The starting design is a nanobody that sits across a helix, several strands and the adjoining loops of its target, an HTH hxlR-type domain-containing protein from unclassified Theionarchaea. Every structure and outcome here is computed, and none is measured.

The target sequence: MPKIKRELEYRFLYTLGLKGTIRILKFLKKHGKGQYKDLLELDLIVSTLNDRVRTLIKMGLISHNITLIEKREEWYTLTKKGKKVLNLVLKLEKVIKEQ

The starting nanobody: QVQLVESGGGLVQPGGSLRLSCAASGFSFNSDEVIAMGWFRQAPGQGLEAVAAINGNGGDTYYADSVKGRFTISRDNSKNTLYLQMNSLRAEDTAVYYCAAVVLDKRYSSSWPQYWGQGTLVTVSS

Predicted structure:
């Protein structure tokens, strides 16, 4: 079958709908922050988790925080933009599920 | 080609001040792929020490205990430049100072800086 190249009118919605994307955002909202090991427990294979984390960083929805200093630590947090996006996604979900 | 070039080093008396600059080319500090930038130093006969760091998103800063309250890391995204303001300098601050950047990797892992400048010498001497 030929591969159909489609132009999505709302590529950001497709991206937000990818497996694990909203799950990661919800986790970070609930816990304030998370280390990579915490995200591994979200029932995603490693390659998927890595791709989602990279994509969320590139979209500016999560922040990768690194101290670099003597007590070297790494963690992820929601950005201000990420909090707004998640809130809007949850509102959209509520509206769609209304009876 | 990512390139980091430090400047602003020199000889200064104890208690003095210097401002180091790190001009970046080949990428933008505003890129979402730049995770963090920092300053490291190596004193004569010593290992490499992380001095200060600033994250790419949010701009949070971190400092080694030895420099807290005396050094300030900052960046100017319009000039694609990282700064280290060094005040109240002491003899033990004598070192070669390196600018470094952590960039998002295609394969996720805990990241040590992948890009380094050639260094600028700071000498604090009476």
């Amino acid at each position: 079958m030929p591969k159909i190249k489609r132009e999505l009118e709302y590529r950001f919605l497709y991206t937000l709908g990818l497996k694990g994307t909203i799950r990661i955002l919800k986790f970070l909202k609930k816990h304030g922050k998370g280390q990579y090991k915490d995200l591994l427990e979200l029932d995603l294979i490693v390659s998927t988790l890595n791709d989602r984390v990279r994509t969320l960083i590139k979209m500016g929805l999560i922040s990768h925080n690194i101290t670099l200093i003597e007590k070297r630590e790494e963690w992820y947090t929601l950005t201000k933009k990420g909090k707004k996006v998640l809130n809007l996604v949850l509102k959209l979900e509520k509206v769609i599920k209304e009876q | 080609q990512v390139q980091l070039v430090e400047s602003g080093g020199g000889l200064v008396q104890p208690g003095g001040s210097l401002r180091l600059s790190c001009a970046a080319s080949g990428f933008s500090f505003n890129s979402d792929e730049v995770i963090a930038m920092g300053w490291f130093r190596q004193a004569p006969g010593q290992g490499l020490e992380a001095v200060a760091a600033i994250n790419g998103n949010g701009g949070d800063t971190y400092y080694a205990d030895s420099v807290k309250g005396r050094f300030t890391i900052s960046r100017d995204n319009s000039k694609n430049t990282l700064y280290l303001q060094m005040n109240s300098l002491r003899a033990e601050d004598t070192a070669v100072y390196y600018c470094a950047a952590v960039v998002l990797d295609k394969r996720y892992s805990s990241s040590w800086p992948q890009y380094w400048g050639q260094g600028t010498l700071v000498t604090v001497s009476s």

Numbering runs sequentially along each chain, without an antibody scheme. In the binder's CDR1, Asp32 and Glu33 meet target Lys58, while Ile35 rests on target His64 and Ile66. In CDR2, Asn55 hydrogen-bonds to the backbone of Ile66, and Ala53 touches target Leu68. CDR3 lays Leu104 against the target's helix and Tyr108 against its Tyr36, Asn50 and Tyr76. Each variant makes replacements in the binder and is compared with the parent sequence, meaning the best design so far.

Does phenylalanine in place of Tyr108, with lysine in place of Ser109, tend to improve or spoil binding? It is predicted to do neither, so the parent sequence stays. The ring loses target Tyr36 and the hydrogen bond to Tyr76 but picks up Val53 and Arg54, perhaps an even trade. Neither residue at 109 keeps a consistent contact.

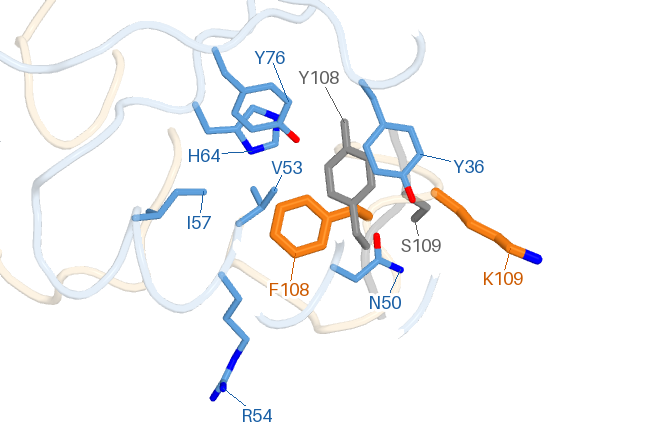
Phenylalanine (orange) in place of Tyr108 (gray), in the variant with Lys109, near target Tyr36, Val53 and Tyr76 (blue). These views use one predicted model apiece and draw its polar contacts as dashes; the text counts only contacts that most of the models share.

Is phenylalanine in place of Tyr108, on its own, an upgrade? No, it is a predicted sideways move and is not kept. The ring leaves target Tyr36 and Tyr76, keeps Asn50 and gains Val53 and Arg54. The tyrosine hydroxyl appears dispensable.

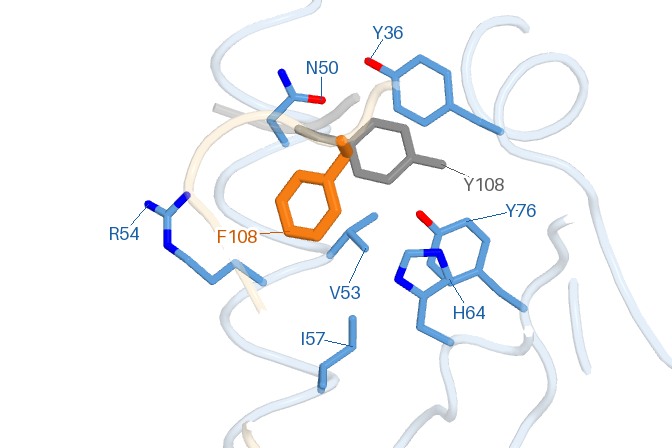
Phenylalanine in place of Tyr108, with target Asn50, Val53, Arg54 and Tyr76.

Is threonine in place of Asp32 favorable or unfavorable for binding? Highly favorable in the prediction, and this variant becomes the parent sequence. Aspartate only leans on target Lys58, whereas threonine also hydrogen-bonds to the backbone of Ile57 and Lys58. Its hydroxyl can donate a hydrogen bond, which a charged aspartate cannot, and that probably suits the carbonyls near the helix's end.

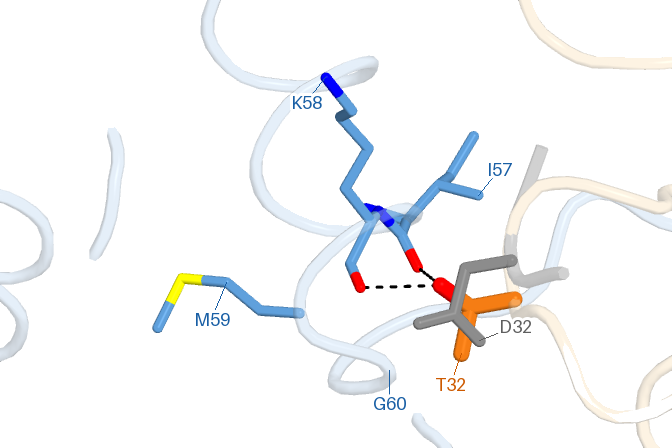
Threonine in place of Asp32, beside target Ile57 and Lys58.

Would histidine in place of Asn55 make the nanobody bind any differently? Yes, it is predicted to bind far more weakly, and is set aside. Asparagine hydrogen-bonds to the backbone of target Ile66, where a ring may be too bulky. The variant cannot be placed reliably, so its contacts are unknown.

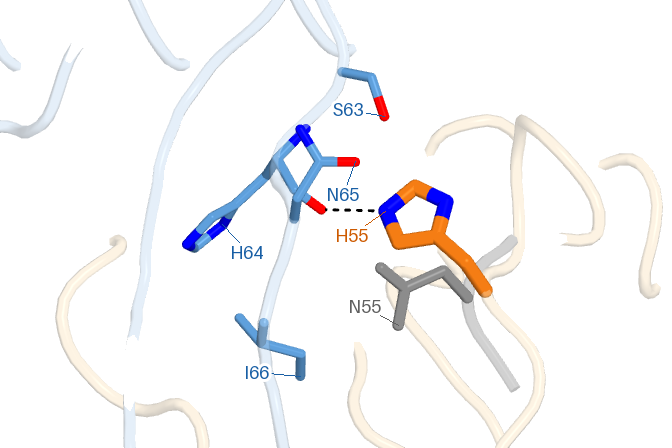
Histidine in place of Asn55, with target Ser63 through Ile66.

Does leucine in place of Tyr108 hurt or help? It helps predicted binding and is carried forward. In this parent sequence, tyrosine touches target Val53, Ile57 and Tyr76 and hydrogen-bonds to His64. Leucine settles against Asn50, Val53 and Arg54, and may fit that helical surface better than a ring. A potentially repulsive approach between binder Asp65 and target Glu70 also disappears.

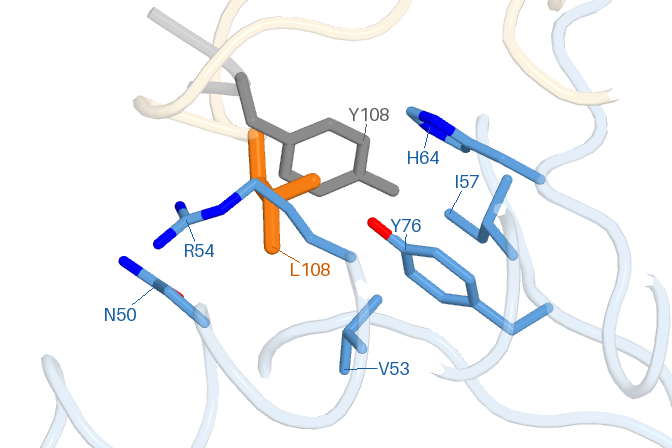
Leucine in place of Tyr108, among target Asn50, Val53, Arg54 and His64.

What are asparagine in place of Ile35 and lysine in place of Ser109 likely to do to binding? They are expected to diminish it greatly, and neither is kept. No dependable bound arrangement emerges. Ile35 covers target His64 and Ile66 in the parent sequence, while Ser109 has no regular partner, so losing the hydrophobic isoleucine is the likelier cause.

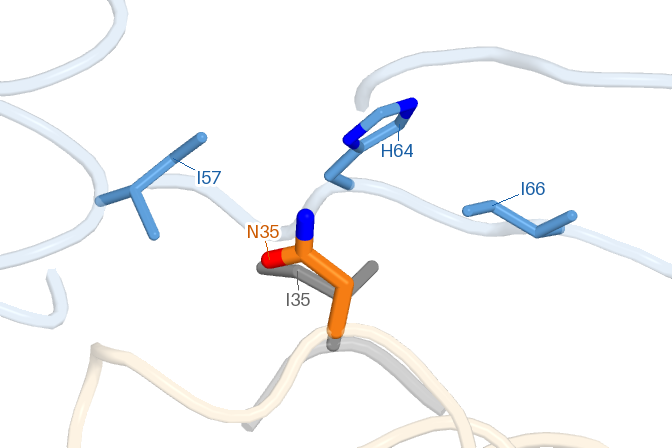
Asparagine in place of Ile35, laid onto the earlier design's pose beside target His64 and Ile66.

Do serine in place of Asp105 and asparagine in place of Ser110 improve or spoil binding? They improve it in the prediction, and both join the parent sequence. Position 105 only grazes target Arg54 either way. Position 110, previously unengaged, now hydrogen-bonds through its backbone to target Glu74, as does binder Ser111. The backbone of Leu108 bonds to target Tyr76, and Ser109 reaches target Tyr36. The loop seems to seat better, though neither replacement can be credited alone.

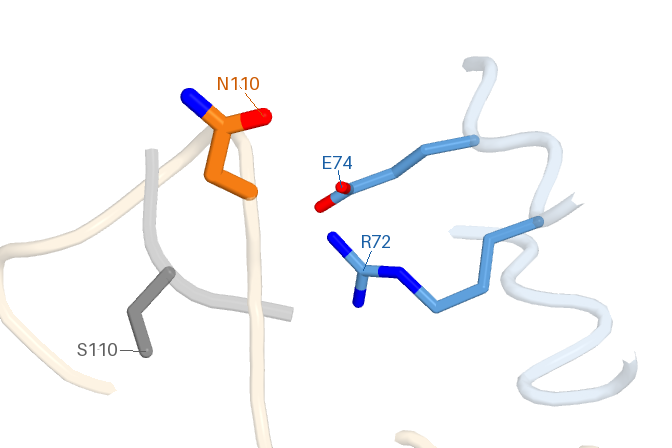
Asparagine in place of Ser110 near target Arg72 and Glu74, with the old binder laid onto the new pose.

Is lysine in place of Ile35 an upgrade over the parent sequence? No, it is a steep predicted downgrade and is dropped. Lysine still touches target His64 and Ile66, even adding a hydrogen bond to His64. But binder Ser109 loses target Tyr36, and Ser111 loses bonds to target Arg72 and Glu74. Accommodating a charge here may unsettle CDR3.

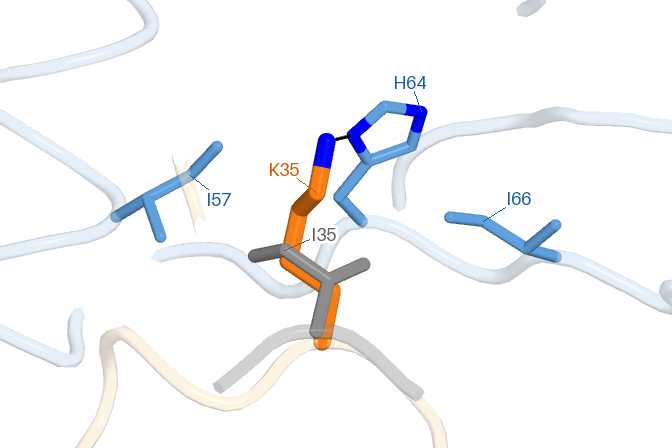
Lysine in place of Ile35, with target Ile57, His64 and Ile66.

Is alanine in place of Ser109 favorable or unfavorable? Neither: it looks neutral for modelled binding, and the parent sequence stands. Alanine rests on target Tyr36 just as serine does, suggesting that the hydroxyl adds little.

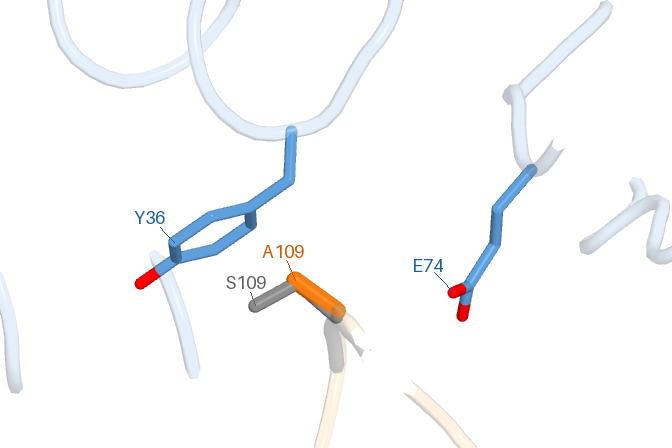
Alanine in place of Ser109, near target Tyr36 and Glu74.

Would methionine in place of Ser109 change how strongly the nanobody binds? No, predicted binding is essentially the same, so serine stays. The longer side chain keeps the contact with target Tyr36 and finds no further partner.

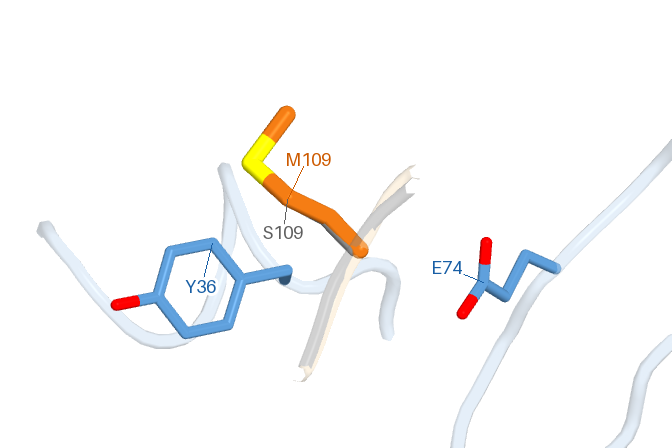
Methionine in place of Ser109, near target Tyr36 and Glu74.

Do valine in place of Asn55 and methionine in place of Leu108 hurt or help? They hurt predicted binding badly and are discarded. In the parent sequence, Asn55 bonds to the backbone of target Ile66, and Leu108 engages target Tyr36, Asn50, Val53 and Tyr76. Valine's side chain cannot hydrogen-bond, which may matter, but with two replacements and no trustworthy pose the cause remains open.

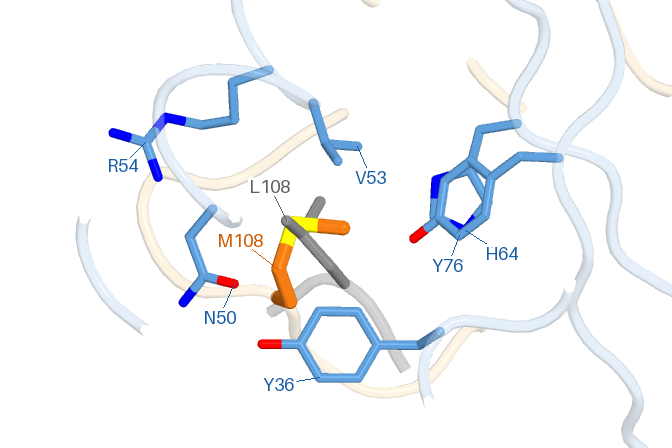
Methionine in place of Leu108, with target Tyr36, Asn50, Val53 and Tyr76.

What is glutamate in place of Ser111 likely to do? It is expected to weaken binding sharply, so serine remains. Position 111 keeps its backbone bond to target Arg72 but loses its hydrogen bonds to Glu74, plausibly because the two acids repel. Binder Leu108 also loses its bond to target Tyr76, and Ser109 its contact with target Tyr36.

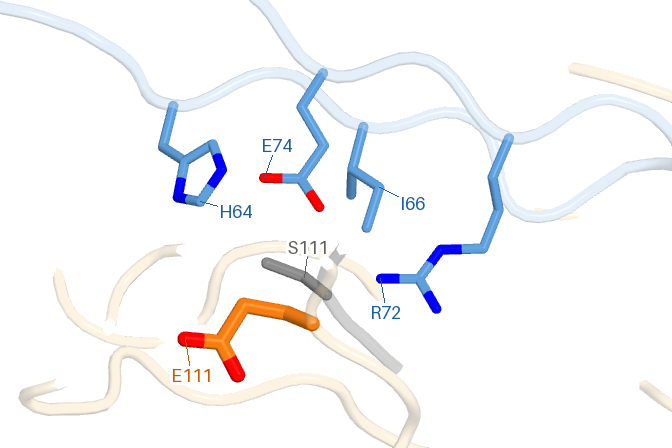
Glutamate in place of Ser111, beside target Arg72 and Glu74.

Does serine in place of Asn55 tend to improve or spoil binding? It seems to do neither in the prediction, and is not adopted. Serine preserves the bond to the backbone of target Ile66 and nestles against that residue, while binder Asn57 gains a backbone bond to target Ser63. A small polar side chain appears sufficient.

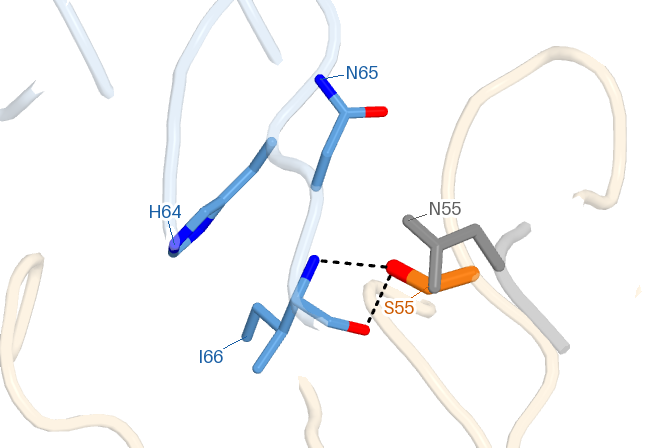
Serine in place of Asn55, with target His64, Asn65 and Ile66.

Are isoleucine in place of Glu33 and proline in place of Ser105 an upgrade? No, they are a predicted downgrade, and the parent sequence holds. Isoleucine only brushes target Lys58, which glutamate lies against. Proline adds a backbone bond to target Arg54 and contact with His64, yet binder Ile35 and Val102 both lose target Ile66. The losses seem to outweigh the gains, and either replacement could be responsible.

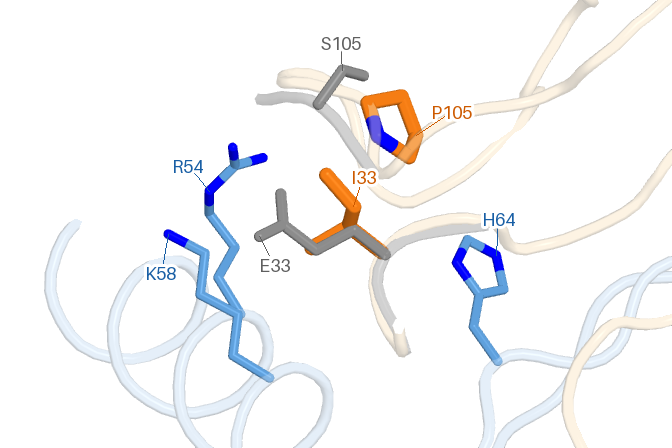
Isoleucine in place of Glu33 and proline in place of Ser105, with target Arg54, Lys58 and His64.

Is aspartate in place of Ala53 favorable or unfavorable? Unfavorable for computed binding, so it is left behind. Alanine's nonpolar contact with target Leu68 gives way to hydrogen bonds with Thr67 and the Leu68 backbone. Binder Ala50 picks up Leu68, but Ile35 and Val102 lose target Ile66. The new bonds may not repay that disturbance.

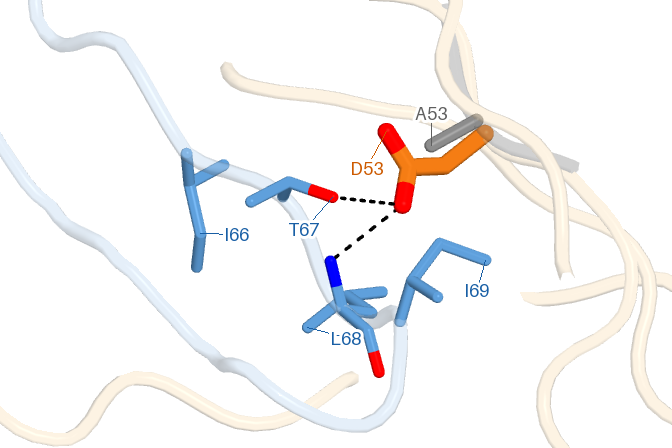
Aspartate in place of Ala53, beside target Ile66, Thr67 and Leu68.

Would tryptophan in place of Ala53 leave binding any different? Yes, it is predicted to be weaker, and alanine stays. Tryptophan keeps target Leu68 and bonds to the backbone of Ile66, while binder Val102 leaves Leu68 and binder Trp112 gains it. As with aspartate, a larger residue seems to disrupt its neighbors' packing.

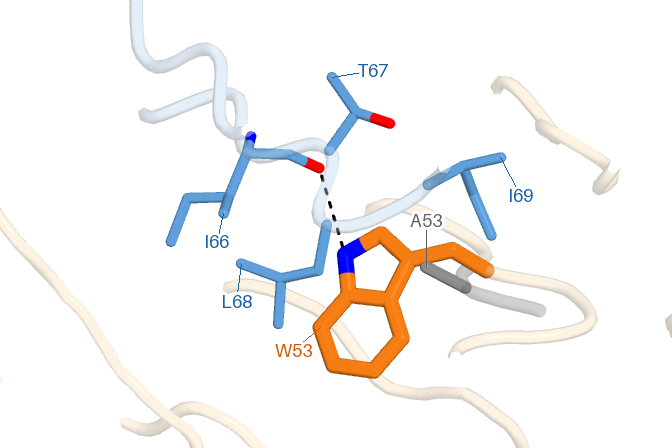
Tryptophan in place of Ala53, with target Ile66 through Ile69.

Does lysine in place of Ser109 hurt or help? Neither, as far as predicted binding goes, and the parent sequence is unchanged. Lysine touches target Tyr36 as serine, alanine and methionine do, so this contact appears indifferent to the side chains tried.

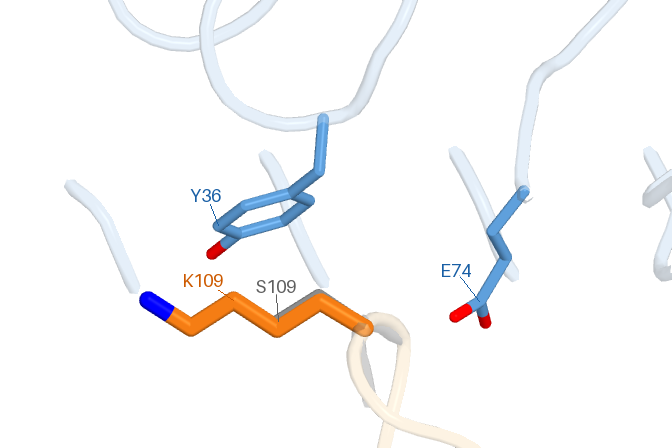
Lysine in place of Ser109, near target Tyr36 and Glu74.

What are isoleucine in place of Thr32 and glutamine in place of Glu33 likely to do? They are expected to diminish binding and are not kept. Isoleucine touches target Lys58 and Gly60 but lacks threonine's hydrogen bonds to the target backbone. Glutamine slips away from Lys58, and binder Leu104 loses target Arg54. Both the missing hydroxyl and the missing charge could contribute.

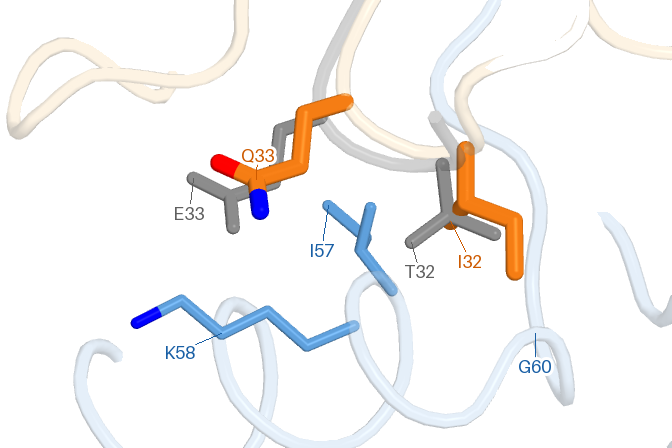
Isoleucine in place of Thr32 and glutamine in place of Glu33, with target Ile57, Lys58 and Gly60.

The best design overall carries threonine in place of Asp32, serine in place of Asp105, leucine in place of Tyr108 and asparagine in place of Ser110. Its interface is modelled with confidence, and it is predicted to bind far better than the start.

Its sequence: QVQLVESGGGLVQPGGSLRLSCAASGFSFNSTEVIAMGWFRQAPGQGLEAVAAINGNGGDTYYADSVKGRFTISRDNSKNTLYLQMNSLRAEDTAVYYCAAVVLSKRLSNSWPQYWGQGTLVTVSS

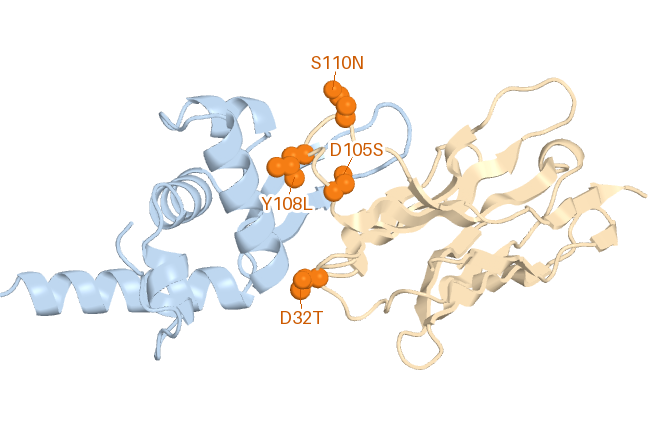
The whole final complex, with the target pale blue, the binder pale orange and side chains that differ from the start as orange spheres.

Against this target's helix, the predictions favor threonine at binder position 32, where it can hydrogen-bond to the backbone, and leucine over tyrosine at 108. Along the target's stretch from His64 to Leu68, they favor hydrophobic isoleucine at 35, little bulk at 53 and a compact hydrogen-bonding residue, asparagine or serine, at 55. They also favor a CDR3 whose backbone bonds to target Arg72, Glu74 and Tyr76, as seen with Ser105 and Asn110 together and serine retained at 111. Position 109 is tolerant, and Glu33 seems worth keeping beside target Lys58, though it is never replaced alone.

The same predictions argue against lysine and probably other polar residues at 35, histidine at 55, larger residues at 53 and an acid at 111 facing target Glu74. They give little reason to pursue an extra hydrogen bond when it costs existing packing on target Ile66 or Leu68.